Side-chain choices for a nanobody against the small subunit of molybdopterin synthase

The nanobody covers a patch on the small subunit of molybdopterin synthase where an exposed strand runs beside a helix. The strand offers backbone hydrogen bonds, while the helix and nearby loops mix hydrophobic and charged side chains.

Target sequence: MATVNFLGPINKKSISVTCSSLKELKEFLSEDKDLKEWLSLCAVAVNDKIVSSLDIKLKDDDVVNLLPPVSGG

Starting nanobody: EVQLVESGGGLVQPGGSLTLSCAASGFTFSDYNMAWYRQAPGKKRELVAGISTGGIAAYMDSVKGRFTISRDNAKNSVYLQMNSLRAEDTAVYYCARTKLNPFSDEDEMDSWGQGTLVTVSS

Here is the predicted structure of the unmutated complex.
């Protein structure tokens, strides 16, 4: 299972999910209205590397960080 | 009328196993995400695990690797397999439904069962 961390102002507890790809993860998280908005704004890191593709497979012990934009007012 | 009925709770020794069931009626079960919550004496109700309509499961760290959530849309039921039980797992376990992501806060759940008591004690 991959671990998902919601950083900064998202204010959600970390979860472990049975998703096998970032595409599945995005679909799963998009069911929450608040997260849907954050998903369009966040950078996504897998194991501390920013990624730009949803075709990334998730392995056991992968860590996905949702990185909201820096609040600058 | 929406109903969620939990069963399968009981007394079990540490290291033991239990399977909880939640039977759903009064709605289109396959359209809803489902979750298990628990409430220990003197504590706030907390999320344990959730499962989406498509079968994607999410778990809190405290139960990761010990508990397994599953659903059977043909039987309108959701299950929680609990293994390697510990004293801190003692709680009333509640089944809940939502159209939102099941790992969200409890106030985003729109229906609750009455609960089933799990006691882990030697």
């Amino acid at each position: 299972m991959a671990t998902v961390n919601f950083l900064g102002p998202i204010n959600k507890k970390s979860i472990s999910v049975t998703c096998s790809s970032l595409k599945e993860l995005k679909e799963f998280l998009s069911e929450d209205k608040d997260l849907k908005e954050w998903l369009s704004l966040c950078a996504v890191a897998v194991n501390d590397k920013i990624v730009s593709s949803l075709d990334i497979k998730l392995k056991d012990d992968d860590v996905v960080n949702l990185l909201p934009p820096v609040s600058g007012g | 009328e929406v109903q969620l009925v939990e069963s399968g709770g009981g007394l079990v020794q540490p290291g033991g196993s239990l399977t909880l069931s939640c039977a759903a009626s009064g709605f289109t079960f396959s359209d809803y995400n489902m979750a298990w919550y628990r409430q220990a004496p003197g504590k706030k109700r907390e999320l344990v695990a959730g499962i989406s309509t498509g079968g994607i499961a999410a778990y809190m760290d405290s139960v990761k690797g010990r508990f397994t959530i599953s659903r059977d849309n043909a039987k309108n039921s959701v299950y929680l397999q609990m293994n390697s039980l510990r004293a801190e797992d003692t709680a009333v376990y509640y089944c809940a439904r939502t159209k939102l992501n099941p790992f969200s806060d409890e106030d985003e759940m729109d229906s609750w069962g009455q609960g089933t008591l799990v006691t882990v004690s030697s």

All structures and outcomes here are computed predictions, untested at the bench. Residues are numbered sequentially along each chain, not by an antibody scheme.

At the start, A57 and Y59 in the binder's CDR2 pair their backbones with target T18 and S16. Binder S52, I56 and A58 in CDR2, with N101, P102 and F103 in CDR3, gather around target F28 on the helix. Each variant makes one replacement in the template, meaning the best design so far, and is judged against it.

F103→W, in CDR3, is predicted to be strongly unfavorable for binding. The phenylalanine lies against the hydrophobic target residues F6, I15, F28, L29 and L35, whereas the tryptophan variant cannot be placed reliably on the target. The larger ring may simply not fit, and the template keeps F103.

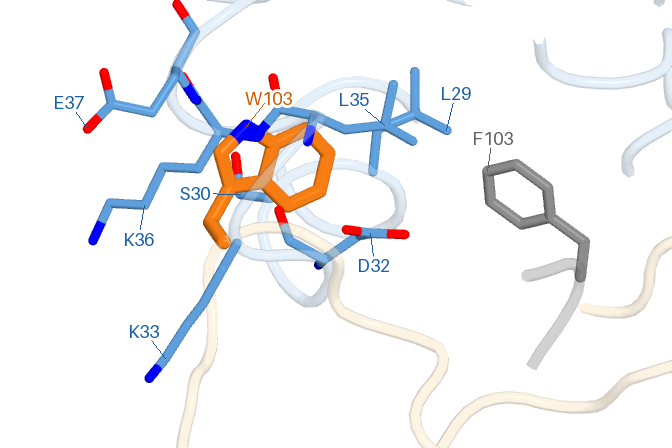
Binder F103→W overlaid on the earlier design's pose near target L29, D32 and L35, with the old side chain gray, the new one orange and target residues blue. Throughout, dashed lines are the polar contacts of just the one model drawn; the description keeps to bonds found in a majority of the models.

In the F103→I variant, predicted recognition of the target is better. Of the phenylalanine's partners, isoleucine keeps only target I15, while binder K64 in the framework gains a hydrogen bond to target T3. A compact hydrophobic group may sit more comfortably here, even though it touches less. This variant becomes the template.

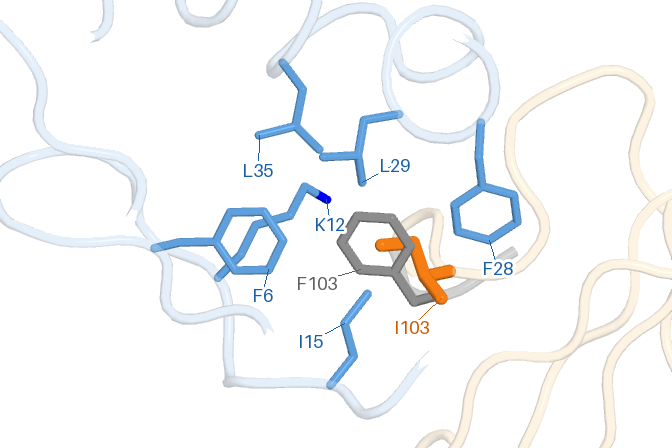
Binder F103→I with target F6, K12, I15, F28, L29 and L35.

The Y59→W variant, set against the template, is expected to bind more weakly. Tryptophan preserves this CDR2 position's contact with target M1 and its backbone bond to S16, and spreads onto target S16 and T18. Binder K64 also reaches target M1. The added contacts do not explain the loss, and Y59 stays.

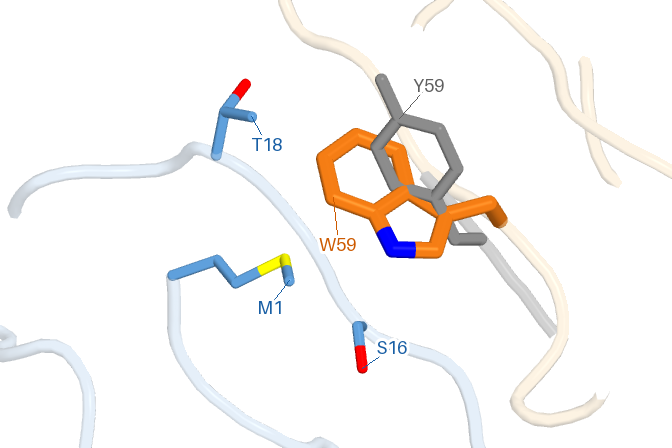
Binder Y59→W with target M1, S16 and T18.

With Y59→R on the binder, computed binding is down from the template. Arginine still touches target M1 and pairs with the S16 backbone, but binder K64 no longer rests against target S16. Since both replacements keep the backbone bond, the preference for tyrosine probably reflects its side chain's shape. The template is unchanged.

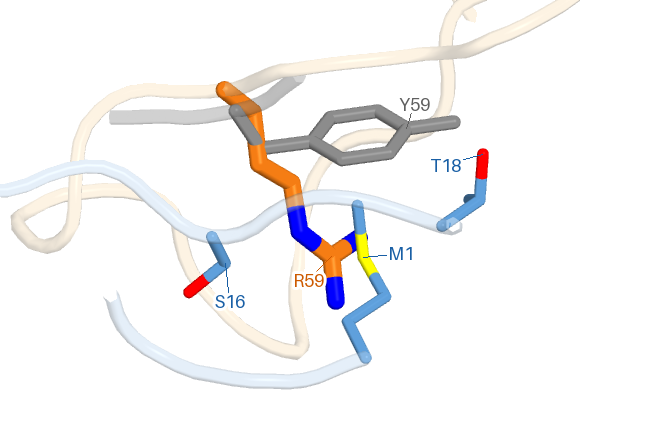
Binder Y59→R with target M1, S16 and T18.

Think of L100→K, in CDR3, as neutral for predicted binding. Leucine only grazes target E31, and lysine finds no lasting partner. A positive charge near an acidic residue does not guarantee a salt bridge, particularly on a flexible side chain that can remain in water. L100 is retained.

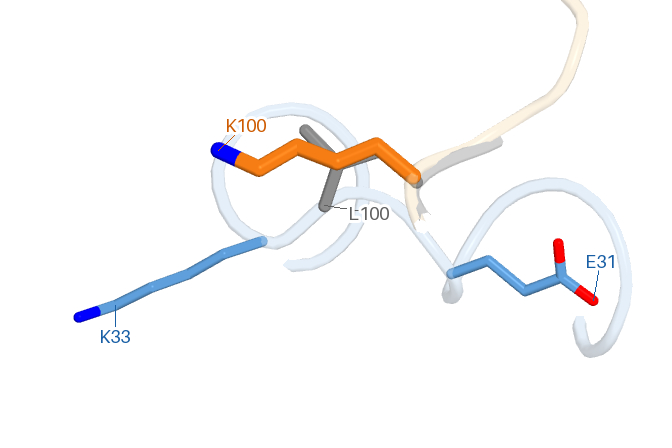
Binder L100→K with target E31 and K33.

Carrying A57→R, the binder forms a modelled interaction that roughly matches the template's. Its backbone hydrogen bonding to target T18 persists, and the longer side chain now leans on that residue. Elsewhere, binder S104 gains a hydrogen bond to target D32, while binder E108 approaches the like-charged target D34. These effects may offset each other, and arginine is not carried forward.

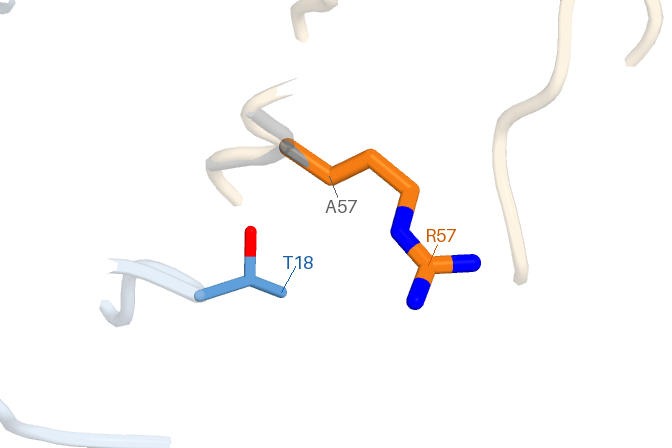
Binder A57→R with target T18.

A57→S has essentially no effect on predicted binding. Serine bonds to target T18 through its backbone just as alanine does. With alanine, arginine and serine faring alike, this position appears to work through its main chain. The template keeps A57.

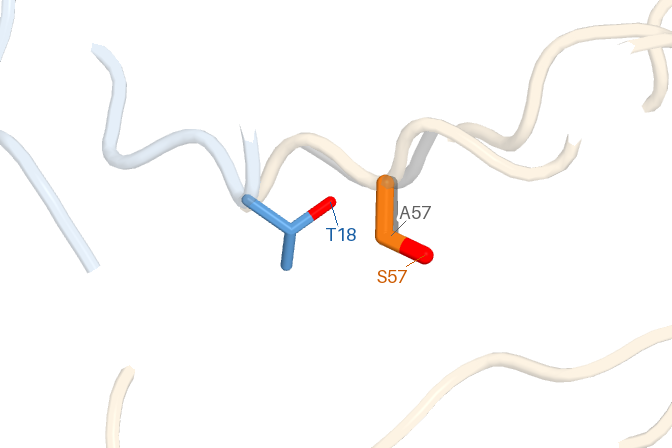
Binder A57→S with target T18.

In the P102→I variant, modelled recognition of the target is intact, with no real gain. Isoleucine takes over the CDR3 proline's contact with target F28. Binder S52 and A58 lose touch with that ring, and binder N33 in CDR1 loses its hydrogen bond to target E31. The contacts do not show why this costs so little. P102 stays.

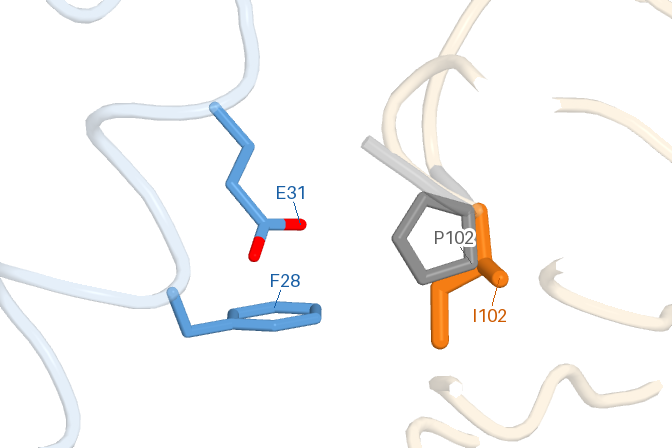
Binder P102→I with target F28 and E31.

The N101→S variant, compared with the template, is predicted to bind more tightly. Asparagine hydrogen-bonds to the backbone of target F28, whereas serine makes a backbone-to-backbone bond with target E31. Both lie against target E31 and D32. The shorter side chain plausibly lets the CDR3 main chain settle against the helix. S101 enters the template.

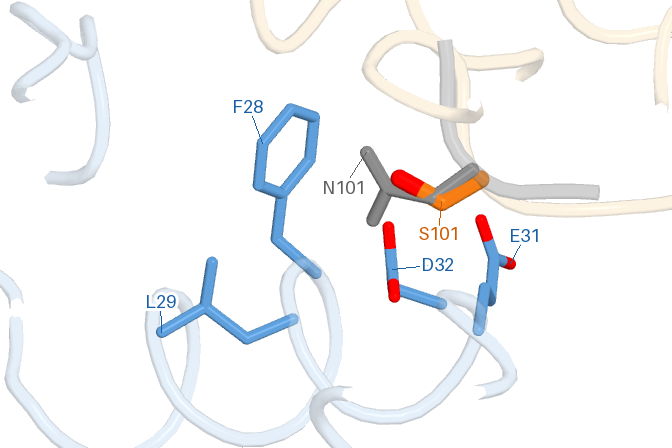
Binder N101→S with target F28, L29, E31 and D32.

Putting S101→Y on the binder brings predicted binding down. The ring extends the contact from target E31 and D32 to F28, L29 and L35, but the backbone bond to E31 disappears. The extra hydrophobic contact apparently cannot make up for it, so serine remains.

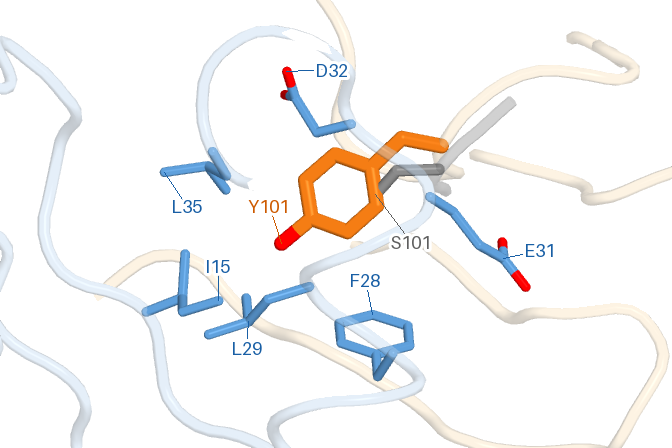
Binder S101→Y with target F28, L29, E31, D32 and L35.

I56→W, in CDR2, amounts to a large downgrade in computed binding. Isoleucine sits against E24 and F28 on the target helix, and tryptophan keeps both while reaching target C19 and E27. Its rigid bulk may be hard to accommodate so close to the strand pairing, although the contacts alone do not establish that. I56 stays.

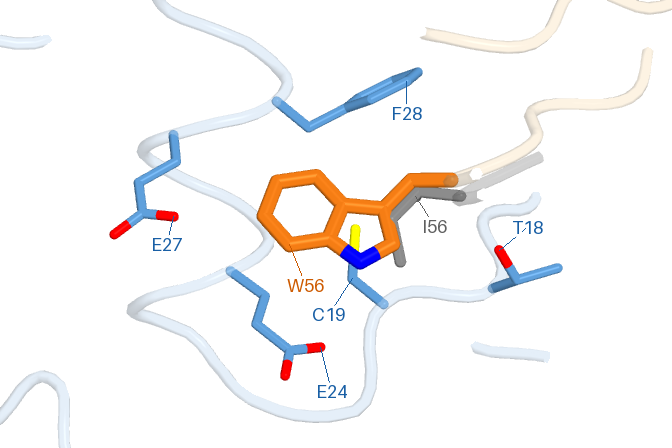
Binder I56→W with target C19, E24, E27 and F28.

With S101→K, the binder's predicted interaction is far weaker than the template's. Lysine still touches target E31 but gives up serine's backbone bond to it and the contact with target D32. These acidic neighbors might seem to invite a positive charge, yet no salt bridge forms. Backbone fit seems to matter more, and the template is unchanged.

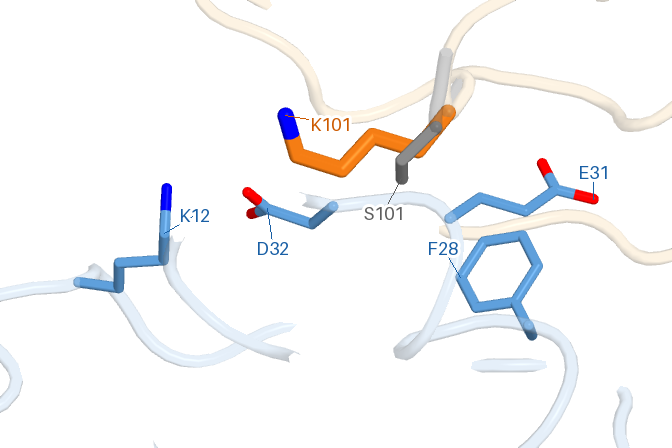
Binder S101→K with target K12, F28, E31 and D32.

S52→N, in CDR2, is favorable for modelled binding. Asparagine rests on target F28 as serine does, while binder N33 loses its hydrogen bond to target E31 and binder I103 leaves target I15. These changes do not account for the gain, though the longer amide could offer more reach toward polar groups on the helix. N52 is carried forward.

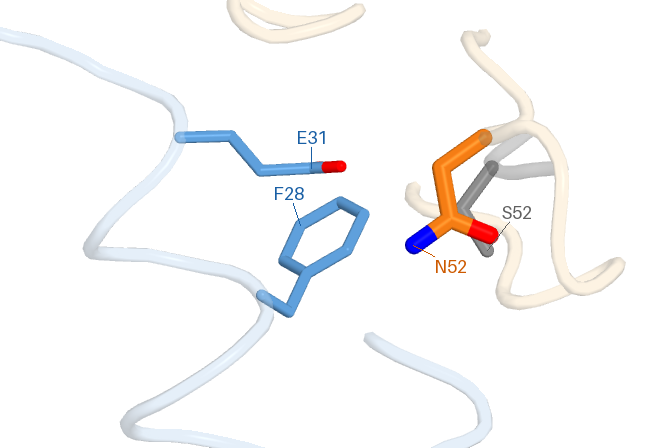
Binder S52→N with target F28 and E31.

In the I56→Y variant, recognition of the target is predicted to be poorer. Tyrosine retains the contacts with target E24 and F28, adds C19 and hydrogen-bonds to E24, while binder A58 picks up target I15. As with tryptophan, an aromatic ring touches more and fares worse, suggesting that the site suits a smaller aliphatic group. The template keeps isoleucine.

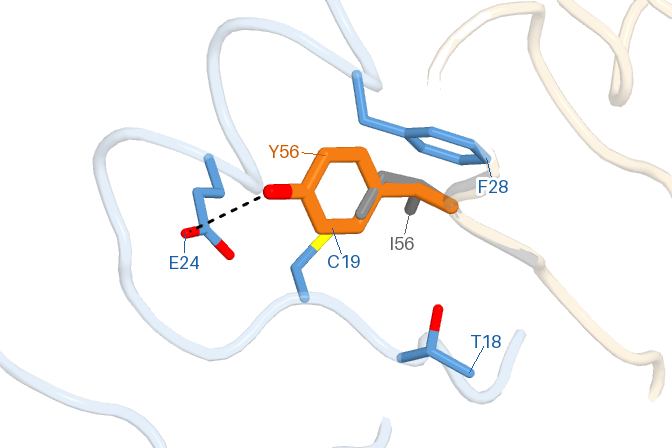
Binder I56→Y with target T18, C19, E24 and F28.

Against the template, the S101→Q variant is expected to bind far more weakly. Glutamine stays beside target E31 and D32 and touches F28, but trades the E31 backbone bond for a bond to the F28 backbone, much like the original asparagine. Binder I103 loses contact with target F28, and binder E108 moves away from the like charge of target D32. Again a longer side chain appears to disturb the loop's fit, so S101 stays.

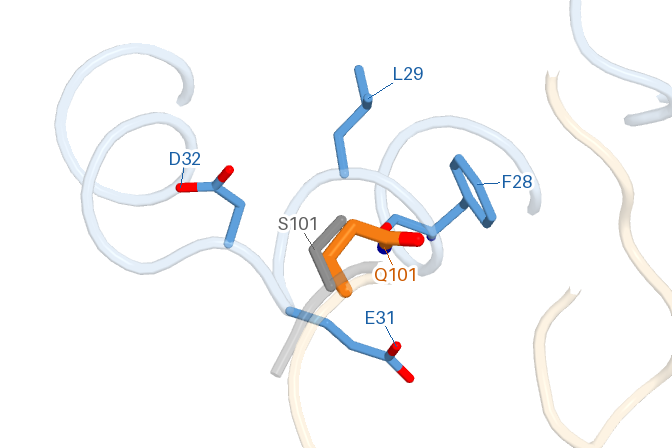
Binder S101→Q with target F28, L29, E31 and D32.

A58→L on the binder leaves computed binding about flat. Leucine adds target I15 to alanine's contact with F28, and the CDR3 contacts rearrange. Binder P102 and I103 leave target F28, with I103 instead touching target I15 and D32 and making a backbone hydrogen bond to K12. Binder E108 also withdraws from target D32. Gains and losses seem to balance, and A58 is retained.

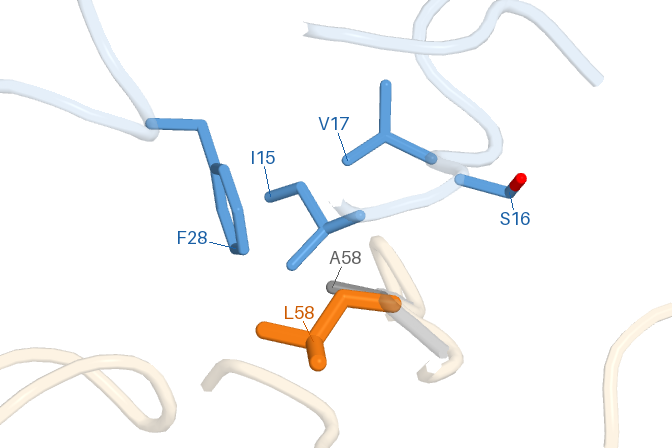
Binder A58→L with target I15, S16, V17 and F28.

Think of S101→G as an upgrade to predicted binding. Glycine sheds serine's packing against target E31 and D32 but keeps the backbone bond to E31. Binder N33 regains its hydrogen bond to target E31, and target K12 now engages both the backbone of binder I103 and, through a salt bridge, binder D105. Binder E108 no longer sits near target D32. Glycine's backbone freedom probably lets the loop reach this arrangement, and the replacement is kept.

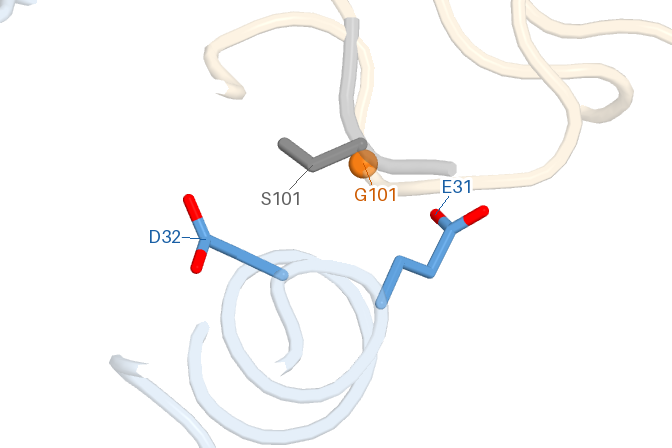
Binder S101→G with target E31 and D32.

The best design overall combines S52→N, N101→G and F103→I. It is predicted to bind far better than the start, and its interface is modelled with confidence.

Final nanobody: EVQLVESGGGLVQPGGSLTLSCAASGFTFSDYNMAWYRQAPGKKRELVAGINTGGIAAYMDSVKGRFTISRDNAKNSVYLQMNSLRAEDTAVYYCARTKLGPISDEDEMDSWGQGTLVTVSS

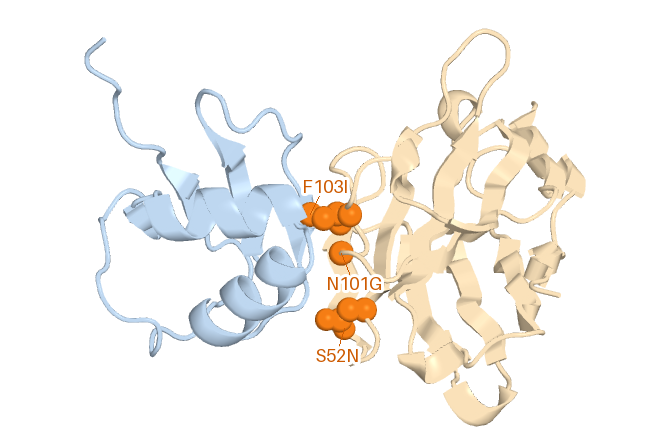
The whole final complex, with the target pale blue, the binder pale orange and the side chains that differ from the start as orange spheres.

Against this target, the predictions favor a binder that pairs its backbone with the exposed strand and surrounds target F28 with modest side chains. Binder positions 57 and 59 supply the pairing with target T18 and S16. Position 57 accepts alanine, serine or arginine, while 59 prefers tyrosine to tryptophan or arginine. Binder N52, I56, A58 and P102 cover target F28, with leucine tolerated at 58 and isoleucine at 102. Asparagine is preferred to serine at 52, and in the final model it joins binder N33 in hydrogen-bonding to target E31. From the framework, M60 meets target K13, and K64 meets target T3 and S16.

In CDR3, the predictions favor glycine at 101, followed by serine, both of which allow the backbone bond to target E31. They favor isoleucine over an aromatic ring at 103, whose backbone ultimately shares target K12 with binder D105, although D105 also lies near the like-charged target D34. They argue against aromatic bulk at binder 56, tryptophan at 103, and long or bulky side chains at 101, even where these touch more of the target.